The target is a PilT protein domain protein from Bacteria, and the binder is a nanobody.

Target sequence: MNEKTPAIFLDTDVILDLLLKREPHFISARTLFARIETGQIQGFTSALVLWNIYYLVEKYASRKIARARVAKLRILLSILPVDDRIIEQALQSDIKDFEDAVQLFAARSQGIQTLITRNKKDYPKAEIQVMTPREFLETLYSAG

Starting nanobody, numbered sequentially along the chain: EVQLVESGGGLVQAGGSLRLSCVASGIISEFSLMAWYRQPPGNERDWVATILGDETDYADSVKGRFTVSRDNAKNTLYLQMNSLEPEDTATYYCWDDKRQIWGQGTLVTVSS

Structure prediction before any mutation:
């Protein structure tokens, strides 16, 4: 059976919850990534997210750990392109944090319909589904 | 208001087995993300196992020795612990992710 695998975009905080074991968010992030590892969910992010993760993990842990984490993430996740059009859209949006705006428009530019975040309020008027990891997992099992 | 109550803890020799239970006072959905955590003496609470529907996940330290399962008819979550080691000594807690609630904990002591 060749059913289409659910596709999601992961923001920086969700990835950090996994990498840094940030409770109480860790187990929902871990569960989501377990599905990505097995191919049940197709996970996406952008180069800007990976850069930010590198920066934050280096700041709070070490360069060695940051390099190892980013190397593993780029194998596991599909990295979406970010071009001038995405930057223009981000600058014109109502989204307060510029990185968040870039993340949203990178996801939309590739037809990703679901963005996963801890803070849905960071993405006003996103025009795609914005969900927490727990909410997304519930939709997978409630529908089934 | 739903409450979680763990039981089944006790003193056991290394190599032994125990089965922990976590009974909910209300209905546990088979689609709820449920977990076991443990807190060794003098240490932080640490993740042990997760169950969501039929799918389970385990911390590396317990994989192959512990099994999490659910009986929805009894609103009960189980943790079967085999080949117990002194390092497994901890208070074990049940977690309901949707409701964001902990149980009271049950103490497991593994003697050498």
């Amino acid at each position: 059976m060749n059913e289409k695998t659910p596709a999601i975009f992961l923001d920086t905080d969700v990835i950090l919850d996994l990498l840094l074991k940030r409770e109480p968010h860790f187990i929902s992030a871990r569960t989501l990534f377990a599905r990505i590892e097995t191919g049940q969910i197709q996970g996406f992010t952008s180069a800007l997210v990976l850069w930010n993760i590198y920066y934050l993990v280096e700041k709070y842990a070490s360069r060695k750990i940051a390099r190892a984490r980013v190397a593993k993430l780029r194998i596991l996740l599909s990295i979406l392109p970010v071009d001038d059009r995405i930057i223009e859209q981000a600058l014109q949006s109502d989204i307060k944090d510029f990185e968040d705006a870039v993340q949203l428009f990178a996801a939309r530019s590739q037809g990703i319909q679901t963005l996963i975040t801890r803070n849905k309020k960071d993405y006003p008027k996103a025009e795609i589904q914005v969900m927490t990891p727990r909410e997304f997992l519930e939709t997978l099992y409630s529908a089934g | 208001e739903v409450q979680l109550v763990e039981s089944g803890g006790g003193l056991v020799q290394a190599g032994g087995s125990l089965r922990l239970s976590c009974v909910a006072s209300g209905i546990i959905s088979e689609f709820s993300l449920m977990a076991w955590y443990r807190q060794p003496p003098g240490n932080e609470r640490d993740w042990v196992a997760t169950i969501l529907g039929d799918e389970t996940d385990y911390a590396d330290s317990v994989k192959g020795r512990f099994t999490v399962s659910r009986d929805n008819a009894k609103n009960t979550l189980y943790l079967q612990m085999n080949s117990l080691e002194p390092e497994d000594t901890a208070t074990y807690y049940c977690w309901d992710d949707k409701r964001q609630i902990w149980g009271q904990g049950t103490l497991v002591t593994v003697s050498s």

All structures and effects described here are computed, judged from scores of modelled interfaces and not from experiments.

### Design 1: aspartate 57 to serine

Asp57 sits in the nanobody's second CDR, where it forms a salt bridge with the target's Arg30. Serine is smaller and carries no charge. The substitution is predicted to destabilize the complex by a large margin, and the starting design stays the working design. The model no longer places the nanobody reliably, so there are no new contacts to read. Losing the charge that answers Arg30 is the likely reason.

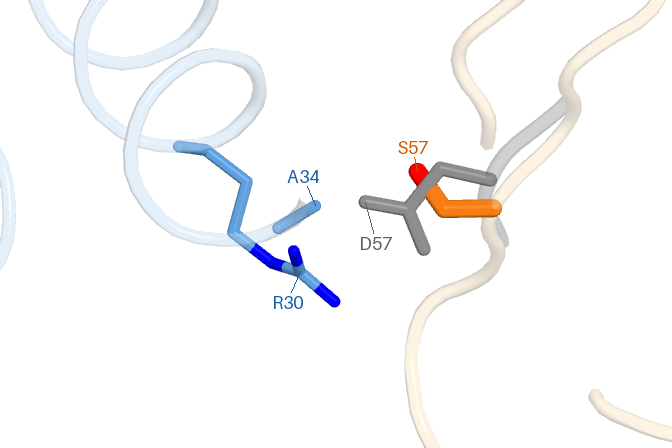
Close-up of aspartate 57 to serine, with the old side chain in gray, the new one in orange and the target's Arg30 and Ala34 in blue. Each close-up shows one of several predicted models, with close polar atoms joined by dashes; the text follows the consensus of the predictions, so the two can differ.

### Design 2: threonine 50 to tyrosine, glutamine 100 to tryptophan

Two substitutions arrive together. Thr50, in the second CDR, lies at the edge of contact with the target's Ile27 and Thr31. Gln100, in the third CDR, is similarly marginal beside Pro24 and Arg134. By the score, the pair is far inferior to the working design, which is kept. No dependable pose emerges. Two bulky aromatic rings may be more than the space allows, but the pair doesn't show which one matters.

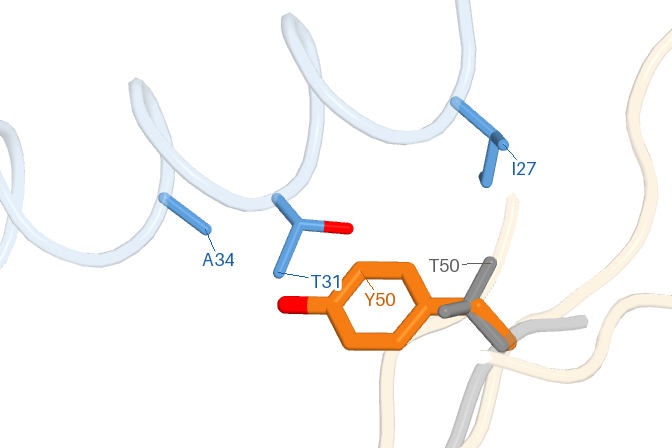
Close-up of threonine 50 to tyrosine, with the target's Ile27, Thr31 and Ala34.

### Design 3: aspartate 57 to valine

Back at Asp57 and its salt bridge with the target's Arg30, valine offers a branched, greasy side chain. This design is predicted to be weaker than the working design, which remains in place. Once more the model finds no trustworthy arrangement. Like serine, valine cannot supply a negative charge for Arg30, which probably explains the loss.

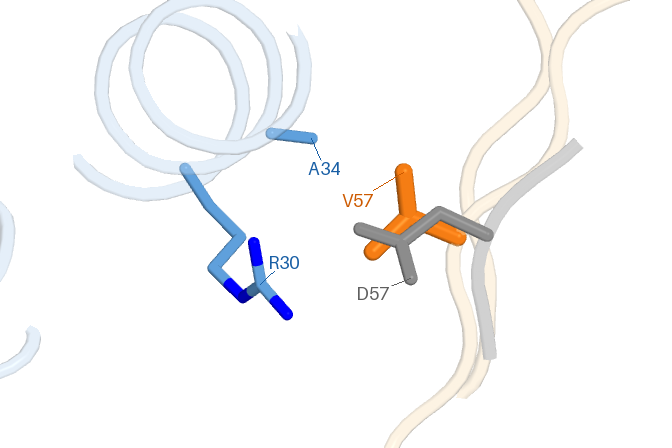
Close-up of aspartate 57 to valine, with the target's Arg30 and Ala34.

### Design 4: leucine 33 to methionine

Leu33, in the first CDR, rests against Ile27, Ser28 and Thr31 of the target. Methionine is also greasy, but longer and more flexible. The score barely distinguishes the two, and the working design is not replaced. Met33 keeps Ile27 and Ser28 but not Thr31. Elsewhere, the nanobody's Glu55 loses its contact with Arg35, and its Lys63 comes near Arg30, a like charge. The similar character of the two side chains fits the flat result.

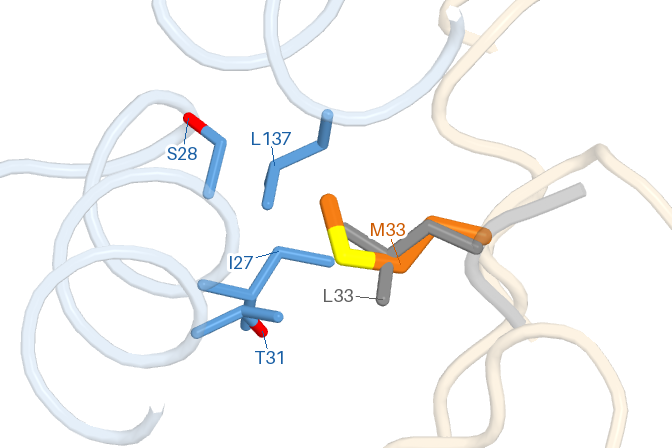
Close-up of leucine 33 to methionine, with the target's Ile27, Ser28, Thr31 and Leu137.

### Design 5: aspartate 97 to leucine

Asp97, in the third CDR, touches the target's Ile27 and Arg134. Leucine is of similar size but greasy and uncharged. The change is predicted to destabilize the complex severely, so the working design stands. The model gives no firm pose. Leucine could suit Ile27, but it gives up the negative charge near Arg134, and that seems the more costly part.

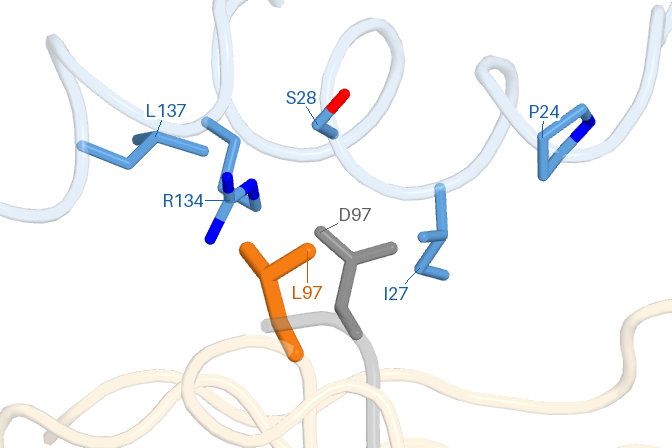
Close-up of aspartate 97 to leucine, with the target's Pro24, Ile27, Ser28, Arg134 and Leu137.

### Design 6: phenylalanine 31 to proline

Phe31, in the first CDR, lies against the target's Tyr141. Proline replaces its aromatic ring with a small, rigid one. This design is superior by the score and becomes the working design. Pro31 still meets Tyr141, so the contacts alone don't account for the gain. A stiffer loop is one possibility.

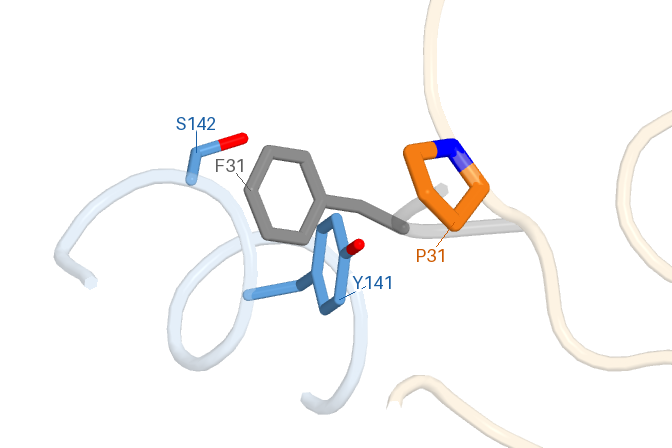
Close-up of phenylalanine 31 to proline, with the target's Tyr141 and Ser142.

### Design 7: aspartate 97 to asparagine

In the new working design, Asp97 only grazes Pro24, Ser28 and Arg134 of the target. Asparagine has nearly the same shape but no charge. It is predicted to weaken the complex, and the working design is retained. Yet Asn97 gains a contact with Ile27 and a hydrogen bond to Ser28, while the backbone of the nanobody's Lys98 bonds to Arg134. Leu33 loses Ser28. Those gains don't make up the difference, perhaps because the charge facing Arg134 is gone.

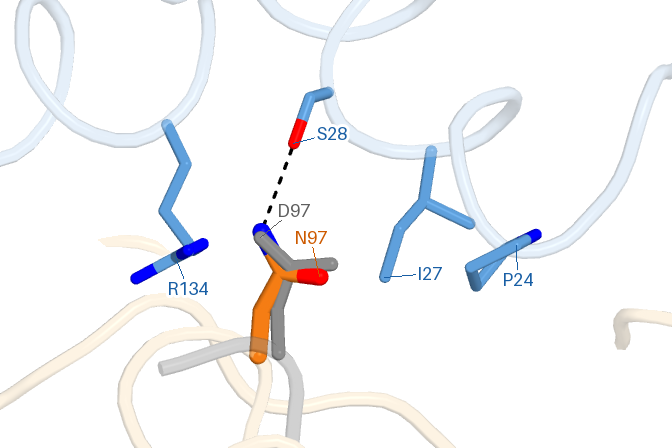
Close-up of aspartate 97 to asparagine, with the target's Pro24, Ile27, Ser28 and Arg134.

### Design 8: leucine 33 to arginine, glutamate 55 to arginine

Leu33 nestles against the target's Ile27, Ser28 and Thr31. Glu55, in the second CDR, forms a salt bridge with Arg35 and a hydrogen bond to Gln40. Both become arginine. The pair is far inferior by the score and is not carried forward. The model loses its confident placement. Arginine at 55 would put positive charge near Arg35, and arginine at 33 would put charge in a greasy spot; either could be to blame.

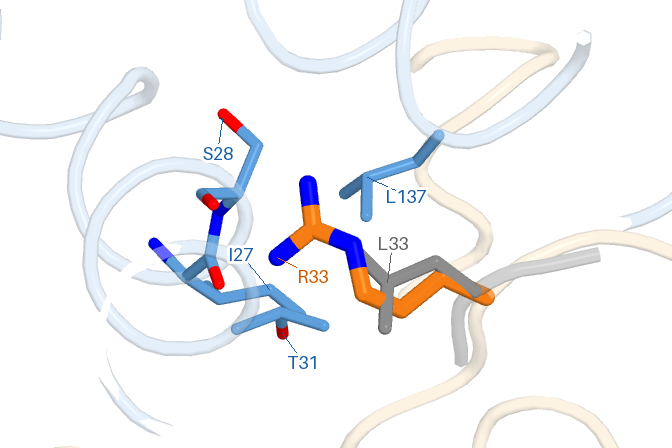
Close-up of leucine 33 to arginine, laid onto the earlier design's pose, with the target's Ile27, Ser28, Thr31 and Leu137.

### Design 9: threonine 50 to proline

Thr50 now sits against the target's Ile27. Proline removes its hydroxyl group and stiffens the backbone. The design is predicted to stabilize the complex strongly, and it becomes the working design. Pro50 touches the same Ile27, joined there by the nanobody's Ala35, while Lys98 reaches Arg134. These are modest changes for so large an effect; proline's rigidity may contribute.

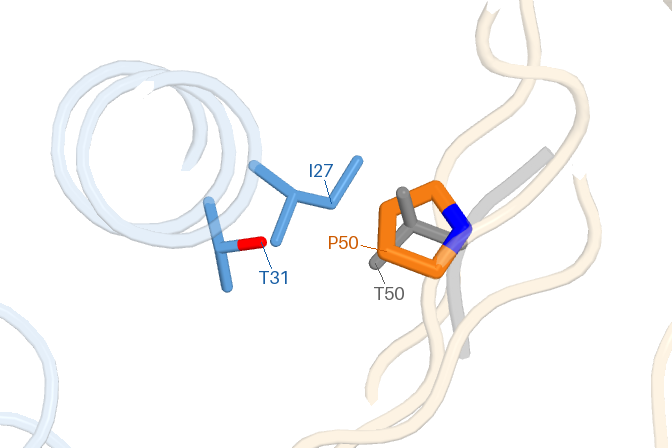
Close-up of threonine 50 to proline, with the target's Ile27 and Thr31.

### Design 10: leucine 33 to isoleucine, lysine 98 to arginine

Leu33 contacts Ile27, Ser28 and Thr31 of the target, while Lys98, in the third CDR, lies against Arg134, a like charge. Isoleucine and arginine replace them. Together they score better, and the pair enters the working design. Ile33 keeps Ser28 and Thr31, and Arg98 now forms a salt bridge with Glu138. That new pairing of opposite charges is a plausible source of the gain, though the two substitutions are not separated.

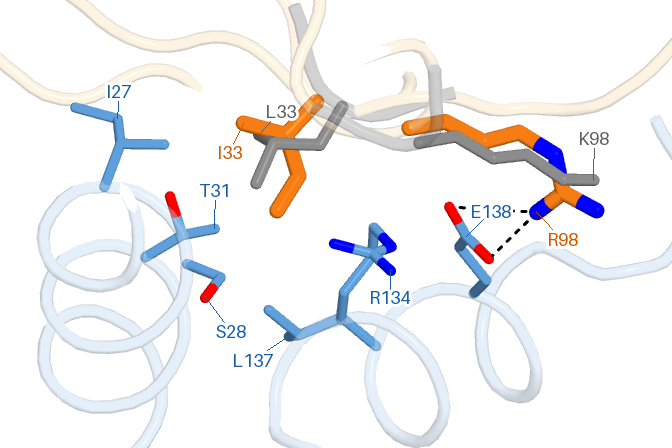
Close-up of leucine 33 to isoleucine and lysine 98 to arginine, with the target's Ile27, Ser28, Thr31, Arg134, Leu137 and Glu138.

### Design 11: leucine 52 to isoleucine, glutamate 55 to leucine

Both positions are in the second CDR. Leu52 touches the target's Leu137 and Tyr141, and its backbone hydrogen-bonds to Arg35. Glu55 lies along Arg35. The double substitution is predicted to stabilize the complex further and becomes the working design. Ile52 keeps both side-chain neighbours, while Leu55 spreads over Thr31, Ala34 and Arg35. The nanobody's Asp54 gains a salt bridge with Arg35, and Pro31 reaches Glu138, though Ile33 loses Thr31. Wider greasy contact at 55 may help, but the credit belongs to the pair.

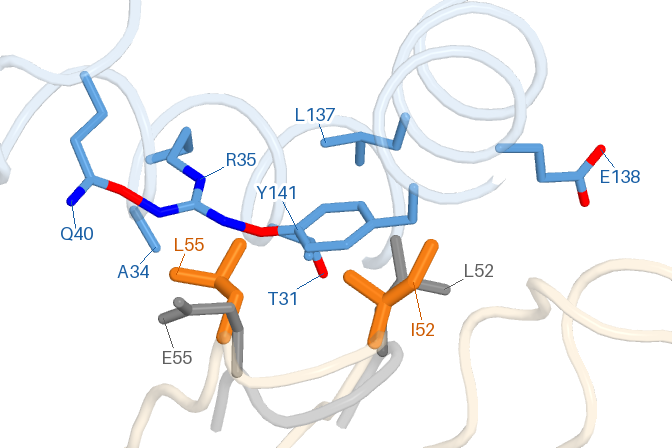
Close-up of leucine 52 to isoleucine and glutamate 55 to leucine, with the target's Thr31, Ala34, Arg35, Gln40, Leu137, Glu138 and Tyr141.

### Design 12: leucine 55 to isoleucine, aspartate 57 to lysine

Leu55 covers the target's Thr31, Ala34 and Arg35; Asp57 holds its salt bridge with Arg30 and touches Ala34. The new side chains are isoleucine and lysine. By the score this pair is much worse, and the working design is unchanged. No pose can be relied on. Lysine would set positive charge against Arg30, the likelier culprit, though isoleucine's share is unknown.

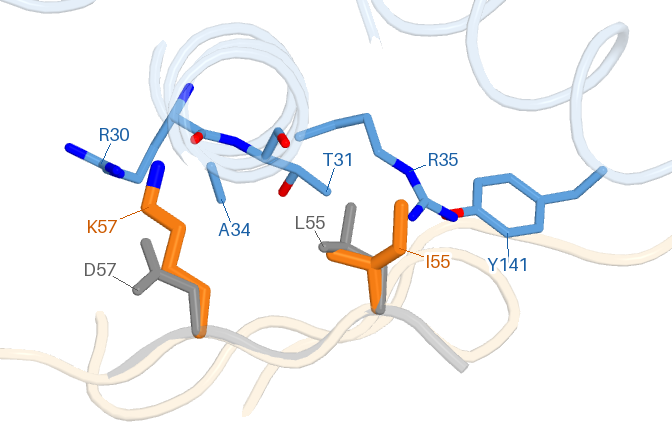
Close-up of leucine 55 to isoleucine and aspartate 57 to lysine, laid onto the earlier design's pose, with the target's Arg30, Thr31, Ala34, Arg35 and Tyr141.

### Design 13: isoleucine 33 to valine

Ile33 currently contacts Ser28 and Leu137 of the target. Valine is the same kind of side chain, one carbon shorter. The result is essentially a tie, and the working design keeps its isoleucine. Val33 leans on Ile27 and Thr31 instead. One greasy set of contacts seems to substitute for another.

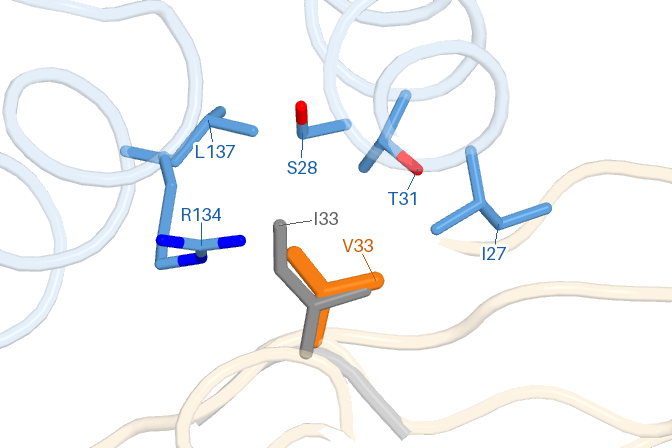
Close-up of isoleucine 33 to valine, with the target's Ile27, Ser28, Thr31, Arg134 and Leu137.

### Design 14: aspartate 57 to glutamate

Asp57 pairs with the target's Arg30 and touches Ala34. Glutamate keeps the charge on a longer side chain. It is predicted to destabilize the complex, so aspartate stays. Glu57 still touches Ala34, but the salt bridge disappears and the target's Glu37, a like charge, is now close. New contacts from Trp95 to Pro24 and Asp97 to Arg134 don't compensate; Pro31 loses Glu138, and Leu55 loses Ala34. The extra length appears to misplace the charge.

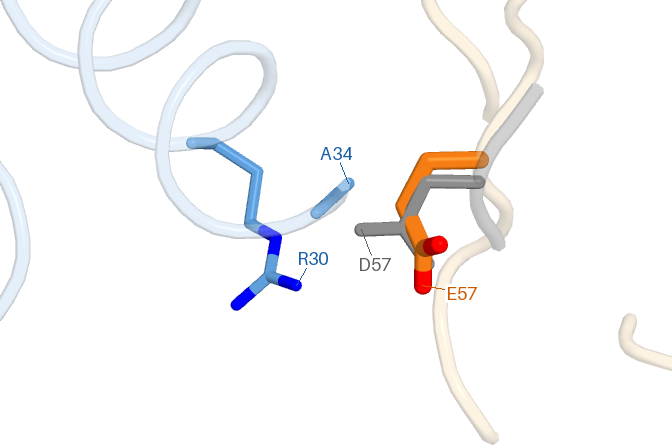
Close-up of aspartate 57 to glutamate, with the target's Arg30 and Ala34.

### Design 15: aspartate 54 to serine, aspartate 57 to glutamate

This design repeats glutamate at 57 and also changes Asp54, which forms a salt bridge with the target's Arg35. It is inferior by the score and is set aside. Ser54 does little more than brush Tyr141, and Glu57 keeps Ala34 but not the Arg30 salt bridge. Leu55 loses Ala34, and Arg98 drifts near Arg134. Two lost charge pairs fit the decline, but the cost of serine alone is not isolated.

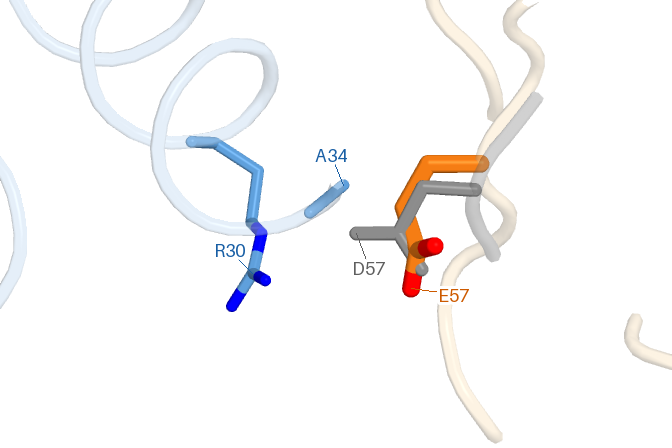
Close-up of aspartate 57 to glutamate in the double substitution, with the target's Arg30 and Ala34.

### Design 16: tryptophan 95 to leucine, arginine 98 to leucine

Trp95, in the third CDR, makes only slight contact with the target's Ile27, while Arg98 holds a salt bridge with Glu138. Both become leucine. The pair is predicted to weaken binding, and the working design remains. Leu95 is as marginal as the tryptophan was. Leu98 touches Arg134 and Glu138 but cannot pair with either charge, which probably accounts for at least part of the loss.

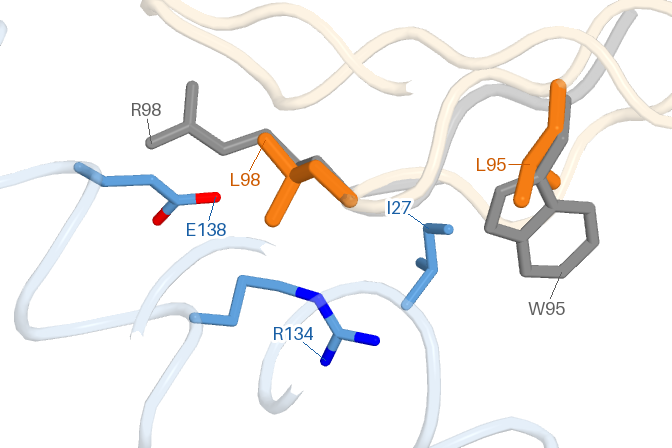
Close-up of tryptophan 95 to leucine and arginine 98 to leucine, with the target's Ile27, Arg134 and Glu138.

### Design 17: proline 50 to threonine

Pro50 rests on the target's Ile27. This substitution restores the starting threonine in the otherwise updated nanobody. The complex is predicted to be far less stable, and proline is kept. Thr50 still meets Ile27; the only listed loss is Leu55's contact with Thr31. That is too little to explain the drop, though losing proline's rigidity could matter.

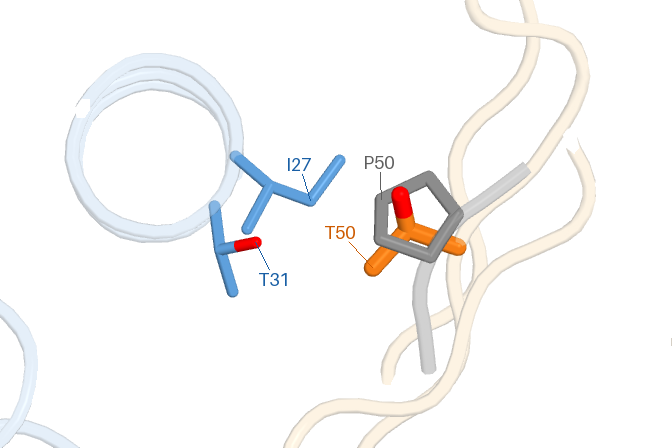
Close-up of proline 50 to threonine, with the target's Ile27 and Thr31.

### Design 18: serine 32 to glycine, isoleucine 33 to histidine

Ser32, in the first CDR, barely reaches the target's Glu138, and Ile33 lies against Ser28 and Leu137. Glycine and histidine take their places. The score falls far below that of the working design, which is left as it was. Gly32 makes no lasting contact. His33 touches Ile27 and hydrogen-bonds to Thr31, Asp97 bonds to Ser28, and Gln100 meets Pro24. Leu55 swaps Thr31 and Ala34 for Tyr141. A polar ring in a greasy position, or a more flexible loop, may be responsible.

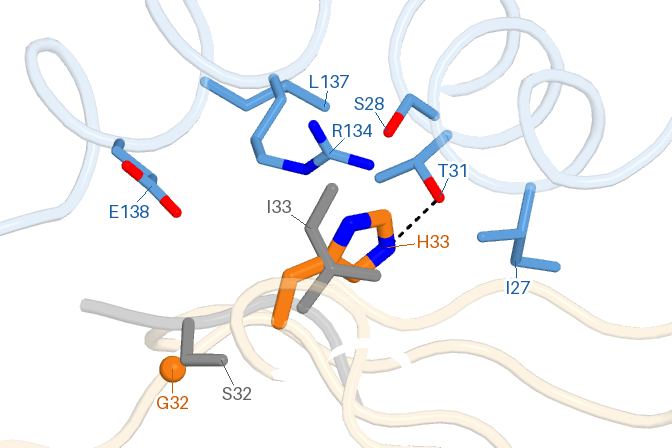
Close-up of serine 32 to glycine and isoleucine 33 to histidine, with the target's Ile27, Ser28, Thr31, Arg134, Leu137 and Glu138.

### The final design

The best design overall is the one reached with isoleucine 52 and leucine 55. It is predicted to be far superior to the start, with a confidently modelled interface.

Final nanobody sequence: EVQLVESGGGLVQAGGSLRLSCVASGIISEPSIMAWYRQPPGNERDWVAPIIGDLTDYADSVKGRFTVSRDNAKNTLYLQMNSLEPEDTATYYCWDDRRQIWGQGTLVTVSS

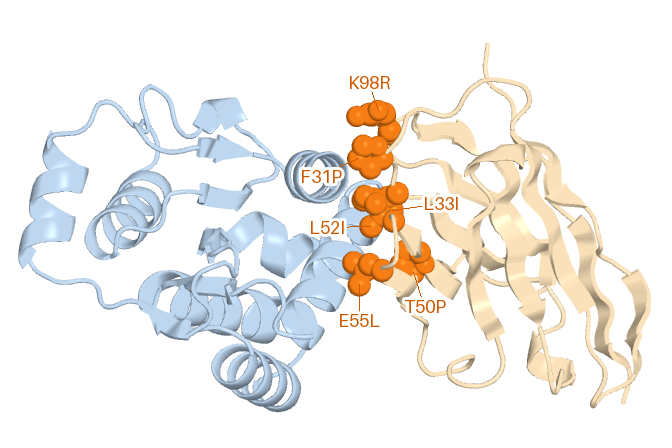
The whole final complex, with the target in pale blue, the binder in pale orange and the side chains that differ from the start as orange spheres.

### What this target wants from a binder

The target offers a greasy patch around Ile27, Leu137 and Tyr141, ringed by charges. The predictions favor a binder that matches both.

Position 57 calls for aspartate, facing Arg30. Serine, valine and glutamate each score worse alone, and lysine fails as part of a pair, so both charge and length seem to count. Position 97 also favors aspartate, near Arg134; neither leucine nor asparagine replaces it.

Position 33 accepts medium-sized greasy side chains: leucine and methionine score alike, as do isoleucine and valine. Arginine and histidine there belong to failed pairs, so polar or charged choices look risky but aren't proven at fault.

Position 50 strongly favors proline over threonine, in two different backgrounds, for reasons the contacts don't reveal. Proline is also preferred to phenylalanine at 31.

The remaining lessons come from paired substitutions and are less certain. Arginine at 98 suits Glu138, leucine at 55 suits the surface around Thr31, Ala34 and Arg35, and aspartate at 54 can pair with Arg35. In the framework, Tyr37 contacts Glu23 and Ile27, and Trp47 covers Phe26, Ile27 and Arg30; neither was varied, so keeping them is simply the cautious choice. Above all, avoid removing negative charge opposite the target's arginines or placing positive charge there.